# Tuning a minibinder against an Oscillibacter DNA-binding protein

The target was a DNA-binding protein from Oscillibacter.

Target sequence: MPARMRTAEGALTIIKEADPESAVSLRCIRRLINTGAVPHVAVGCKKLVNVDKLLSYFEGGTNNEN

Starting binder: SSEFEKRVDKASELVLEFARKNKIKDKKSVEKLATGFWKYLERLLREEGGPDSEEAKKRRKYIEERIENLLGELLAIIEKNN

A model of the two together, with the target as the first chain:
């Protein structure tokens, strides 16, 4: 099953749709991408992230794996 | 929209056929192919532009979605090949 790959903006939209009360910000997502906490794939100058892995990161906030 | 979309979809199909035939295995190959596809689509958008600003927005959204879909498919190919 193909991964849902999105920019930080697209990922934020999905997160807010699932949880309108989420405190997650665009800056937060970009920081996770840029620090490598969540892996990304580059397409030109864009970075796309696996949305399901990003969601797992936020759901499993006590996970020490990264 | 339909002519433009057909050209975009055909290009995506050709990239996937290439990826499968060459049994790509690594993330760098995925990034290279996806970047090439994006560059081709940006050129196509510039050349065909559309008749007005609404059509141009529609076409940009279409290519953005196709890039996302292609990337997911390419990642599935390398997952299968490893």
């Amino acid at each position: 099953m193909p991964a849902r790959m999105r920019t930080a903006e697209g990922a934020l939209t999905i997160i807010k749709e699932a949880d309108p009360e989420s405190a997650v910000s665009l800056r937060c997502i970009r920081r996770l991408i840029n620090t490598g906490a969540v892996p990304h794939v580059a397409v030109g100058c864009k970075k796309l992230v696996n949305v399901d892995k990003l969601l797992s990161y936020f759901e499993g906030g006590t996970n020490n794996e990264n | 929209s339909s002519e433009f979309e057909k050209r975009v979809d055909k290009a995506s199909e050709l990239v996937l056929e290439f990826a499968r035939k060459n049994k790509i295995k690594d993330k760098k190959s995925v990034e290279k192919l996806a970047t090439g596809f994006w560059k081709y689509l940006e050129r196509l958008l510039r050349e065909e532009g559309g008749p007005d600003s609404e059509e141009a927005k529609k076409r940009r959204k279409y290519i953005e979605e196709r890039i996302e879909n292609l990337l997911g498919e390419l990642l599935a190919i390398i997952e299968k090949n490893n």

No experiments stand behind the structures or binding outcomes described here; all are computed predictions.

## 1. Ala34Met

Checked in silico, Ala34Met looked like a downgrade from the starting binder. Ala34, on the binder's second helix, rested against target Val43. Methionine kept that contact, but binder Leu71 lost its own contact with Val43, which suggests that the longer side chain crowded its neighbor. The starting design remained the running best.

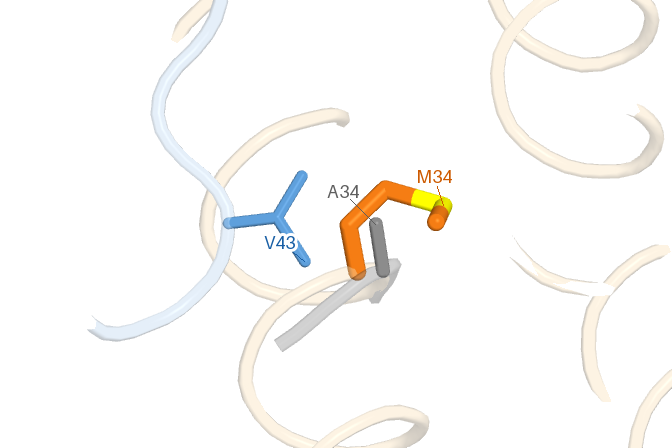
Ala34Met beside target Val43, with the old side chain in gray, the new one in orange and the target in blue. The close-ups each come from a single predicted structure, whose polar contacts are dashed; the discussion ignores those that don't recur across predictions.

## 2. Leu71Ser

What Leu71Ser did to predicted binding was improve it. Leucine had reached from helix 3 to a hydrophobic patch of target Met5, Val41, Val43 and Leu48, whereas serine touched only Met5. Binder Glu68 traded its salt bridge with target Arg6 for close contact with Met5, Arg6 and Leu48, and binder Lys27 lost contact with target Val41. The smaller residue may have let helix 3 settle more comfortably. This design became the running best.

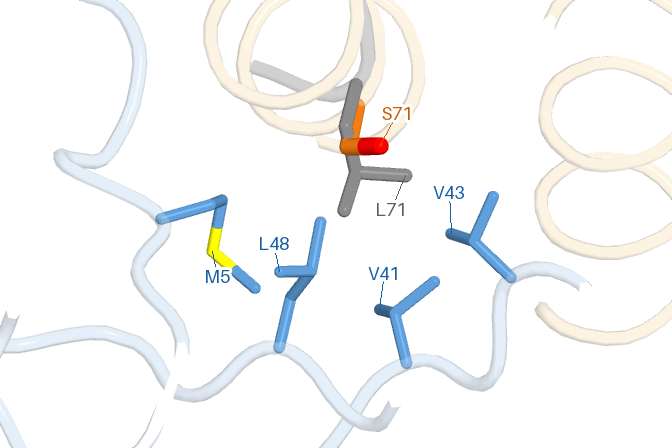
Leu71Ser with target Met5, Val41, Val43 and Leu48.

## 3. Glu68Arg

For Glu68Arg, the computed verdict was strongly destabilizing for binding. Glutamate had lain against target Met5, Arg6 and Leu48. Arginine kept only Arg6, bringing positive charges together, and binder Ser71 lost touch with target Met5. Charge repulsion was the likely culprit, and the mutation was dropped.

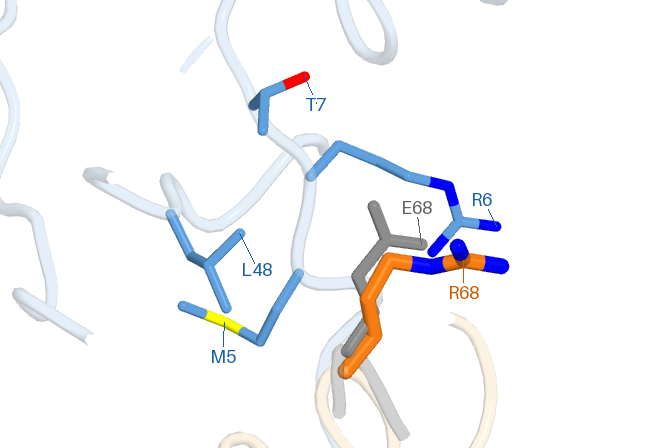
Glu68Arg with target Met5, Arg6, Thr7 and Leu48.

## 4. Glu31Lys

Predicted affinity after Glu31Lys was sharply reduced. Glu31, on helix 2, had nestled against Val41 and Ala42 in a target strand and hydrogen-bonded to the Ala42 backbone. A carboxylate can accept a hydrogen bond from a backbone NH, which lysine's charged amine cannot. That may explain the loss, though the variant could not be placed reliably on the target. Glutamate stayed.

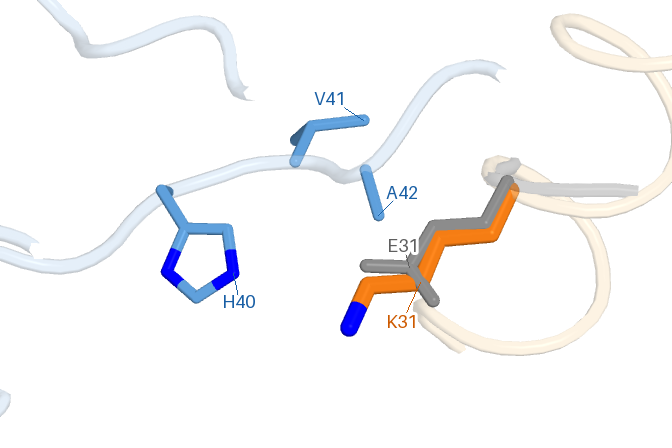
Glu31Lys, overlaid on the earlier design's pose, with target His40, Val41 and Ala42.

## 5. Glu64Asp

With Glu64Asp in place, the binder was predicted to roughly match the running best. This helix 3 position formed a salt bridge with target Lys46 both before and after, so the shorter acid apparently did the same job. The mutation was not kept.

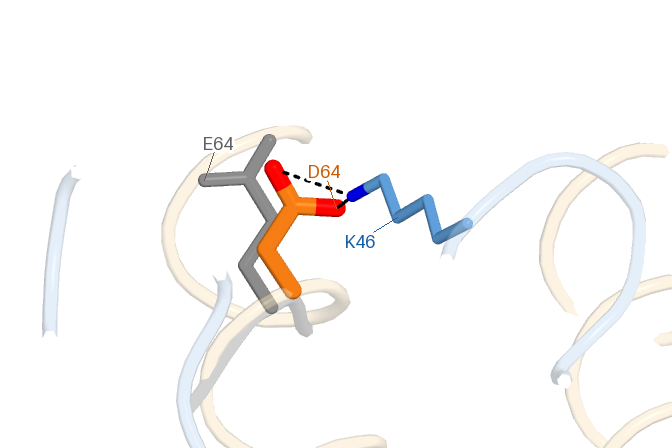
Glu64Asp with target Lys46.

## 6. Lys39Ser

Under Lys39Ser, modelled binding was essentially unaffected. Neither side chain made lasting contact with the target from this spot on helix 2, which is probably why removing the charge mattered so little. The running best kept its lysine.

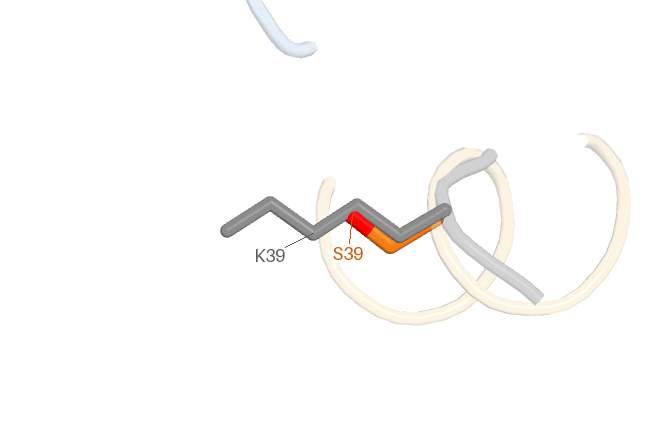
Lys39Ser, with no target residue near enough to draw.

## 7. Glu31Gly

Checked computationally, Glu31Gly looked like a major downgrade. Glycine only grazed target Val41 and Ala42, the hydrogen bond to Ala42 vanished, and binder Glu68 lost contact with target Arg6. Since glycine adds no positive charge, the result suggests that the glutamate side chain was valuable in itself. The design was discarded.

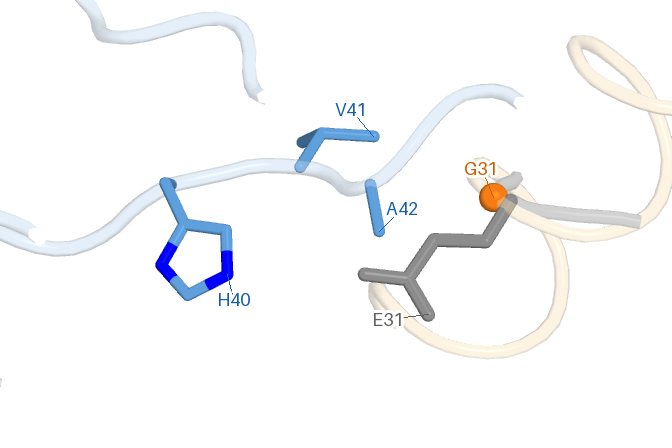
Glu31Gly with target His40, Val41 and Ala42.

## 8. Lys27Val and Trp38Glu

Together, Lys27Val and Trp38Glu improved predicted binding relative to the running best. Both lay on helix 2. Lys27 had hydrogen-bonded to the backbone of target His40, a residue that valine merely brushed. Trp38 had covered target Val43 and Gly44, while glutamate kept only Val43. These thinner contacts did not explain the gain, and neither mutation could be credited alone. Both were carried forward alongside Ser71.

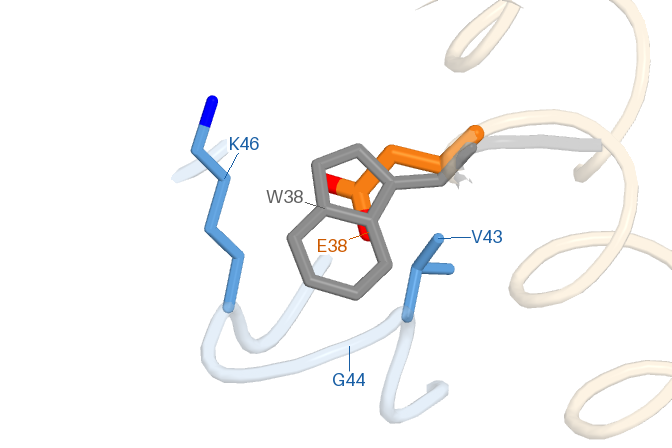
Trp38Glu with target Val43, Gly44 and Lys46.

## 9. Ala34Arg and Glu73Lys

The pairing of Ala34Arg and Glu73Lys drew a computed verdict of severely weakened binding. Binder Ala34 had touched target Val43, and Glu73 on helix 3 had touched target Pro2. No dependable arrangement emerged for the new complex. Crowding at position 34 would fit the earlier methionine result, but the charge reversal at 73 could also have contributed. Neither was kept.

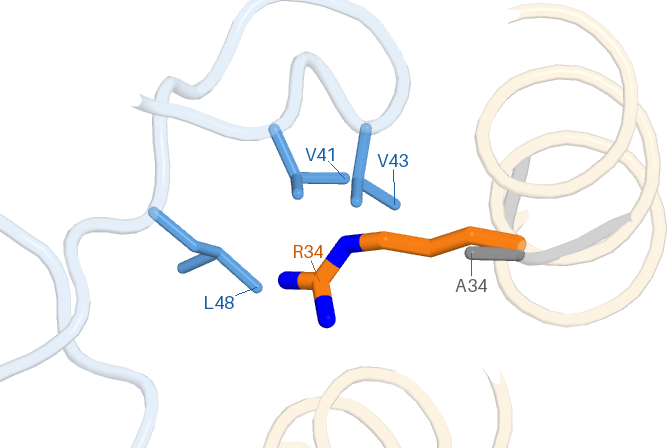
Ala34Arg, overlaid on the earlier design's pose, with target Val41, Val43 and Leu48.

## 10. Glu31Lys and Gly72Ser

After Glu31Lys and Gly72Ser, expected affinity fell steeply. Binder Glu31 had held target Val41 and Ala42, while Gly72 on helix 3 had skimmed target Pro2, Ala3 and Met5. The variant's placement was too uncertain to reveal new contacts. Glu31Lys had already been very damaging alone, so this design said little about Ser72. Both mutations were dropped.

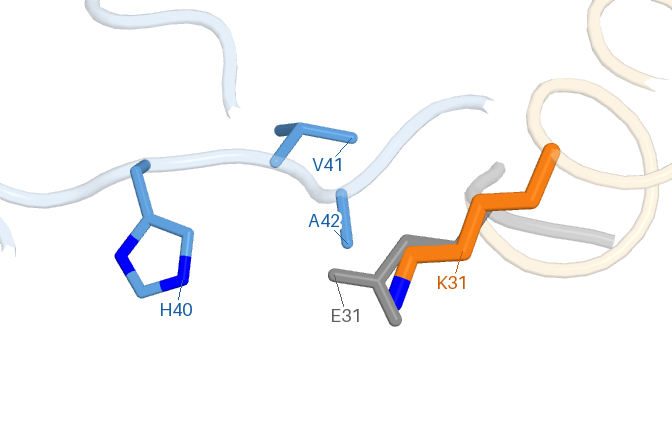
Glu31Lys with target His40, Val41 and Ala42.

## 11. Ser71Val

With Ser71Val in place, the binder was predicted to outperform the running best. Valine kept serine's contact with target Met5 and added Val41 and Leu48, without reaching Val43 as the original leucine had. A compact, branched side chain plausibly covered this hydrophobic patch without the crowding of a longer one. Val71 joined Val27 and Glu38 in the new running best.

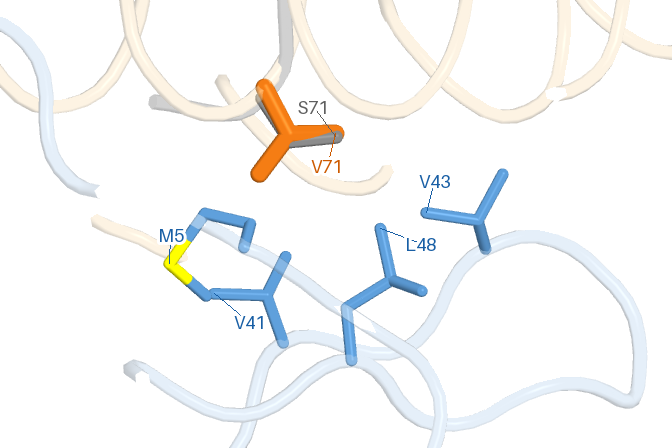
Ser71Val with target Met5, Val41, Val43 and Leu48.

## 12. Val71Phe

Under Val71Phe, modelled binding was far worse. The ring kept valine's partners and also reached target Val43. Elsewhere, binder Glu38 gained contact with target Gly44 and Lys46, and binder Glu42 formed a salt bridge with that lysine.

However, binder Glu31 lost both its hydrogen bond and its packing with target Ala42, and binder Glu68 came away from target Met5. The bulky ring seems to have shifted the interface, at a cost the new contacts could not repay. Valine stayed.

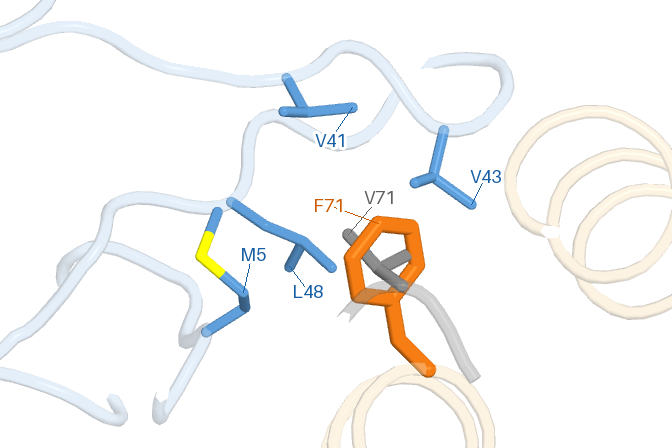
Val71Phe with target Met5, Val41, Val43 and Leu48.

## 13. Glu31Lys

Checked in silico on the Val71 design, Glu31Lys looked like a severe downgrade. Lysine made only glancing contact with target Val41 and Ala42 and lacked glutamate's hydrogen bond. Binder Thr35 also lost its hydrogen bond to the backbone of target Gly44, suggesting that Glu31 helped align helix 2 along the strand. The running best was unchanged.

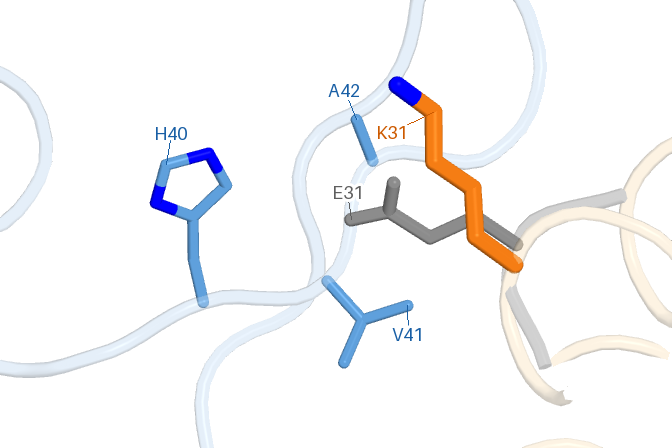
Glu31Lys beside target His40, Val41 and Ala42.

## 14. Glu64Tyr and Leu75Phe

What Glu64Tyr and Leu75Phe did to predicted binding was reduce it greatly. Both sat on helix 3. Glu64 by then made only faint contact with target Lys46, and tyrosine lay more fully against it. Phe75 met target Met5 and Val41, just as leucine had. The contacts gave no clear reason for the loss. The patch may have been too tight for a ring, as suspected at position 71, but neither mutation was tested alone. Both were discarded.

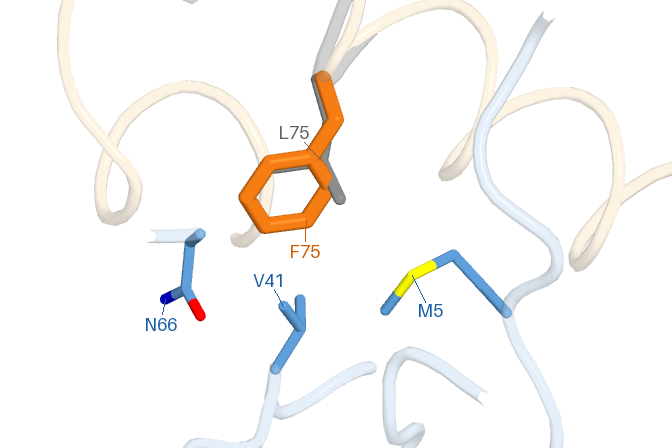
Leu75Phe with target Met5, Val41 and Asn66.

## 15. Glu31Tyr and Glu38Asn

For Glu31Tyr with Glu38Asn, the computed verdict was heavily destabilizing for binding. The design replaced the glutamate bonded to target Ala42 and the one resting on target Val43, and it yielded no trustworthy bound structure. Earlier results made position 31 the main suspect, although this pair alone could not separate the effects. Neither mutation was retained.

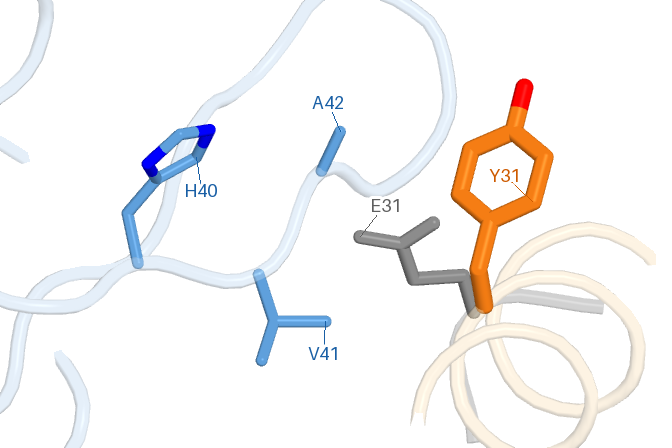
Glu31Tyr with target His40, Val41 and Ala42.

## 16. Glu38Asn

Predicted affinity after Glu38Asn alone was about unchanged. Asparagine touched target Val43 as glutamate had, and binder Ile67 picked up a contact with the same valine. Position 38 apparently did not need a negative charge, which pointed to Glu31Tyr as the source of the previous loss. The running best kept Glu38.

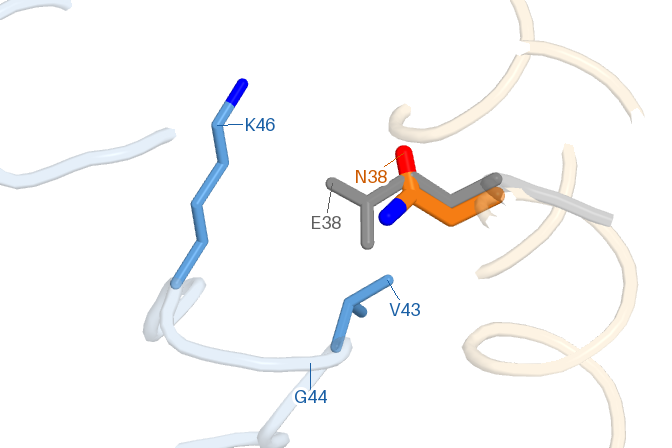
Glu38Asn with target Val43, Gly44 and Lys46.

## The final design

The best overall was design 11, which differed from the start by Lys27Val, Trp38Glu and Leu71Val. It was predicted to bind far better than the starting binder, and its interface was modelled with confidence.

Final sequence: SSEFEKRVDKASELVLEFARKNKIKDVKSVEKLATGFEKYLERLLREEGGPDSEEAKKRRKYIEERIENLVGELLAIIEKNN

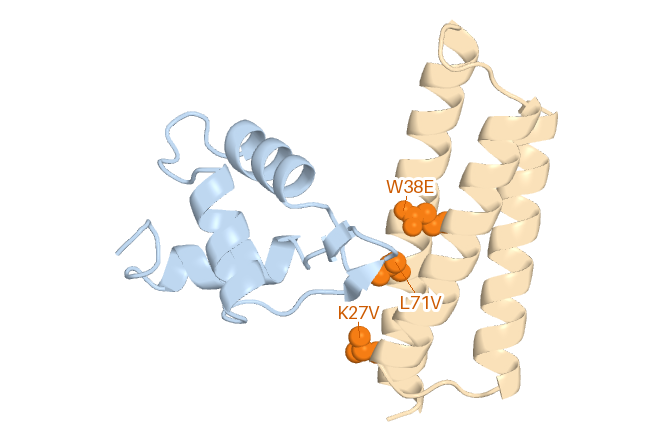
The final complex, with the target in pale blue, the binder in pale orange and the side chains that differ from the start as orange spheres.

## What this target wants from a binder

The predictions favored a binder whose second helix followed the target from Val41 to Gly44, with Glu31 hydrogen-bonded to the target backbone at Ala42 and Thr35 to the backbone at Gly44. Glutamate at binder position 31 was the clearest requirement, as every design that replaced it fared far worse. At position 34, facing target Val43, small alanine was preferred to methionine. Position 38 accepted glutamate or asparagine, and giving up its tryptophan was favorable when paired with Lys27Val.

On helix 3, the predictions favored a compact hydrophobic residue at position 71 against target Met5, Val41 and Leu48: valine beat serine, which beat leucine. Glutamate suited position 68, beside target Arg6. Binder Leu75 and Glu73 completed the interface, though neither was varied alone, while positions 39 and 64 tolerated serine and aspartate respectively.

The changes to avoid, by these predictions, were removing Glu31, putting a positive charge next to target Arg6, and adding bulk at binder positions 34 or 71. A comfortable fit that preserved the hydrogen bonds to the target's backbone appeared to matter more than extra contacts.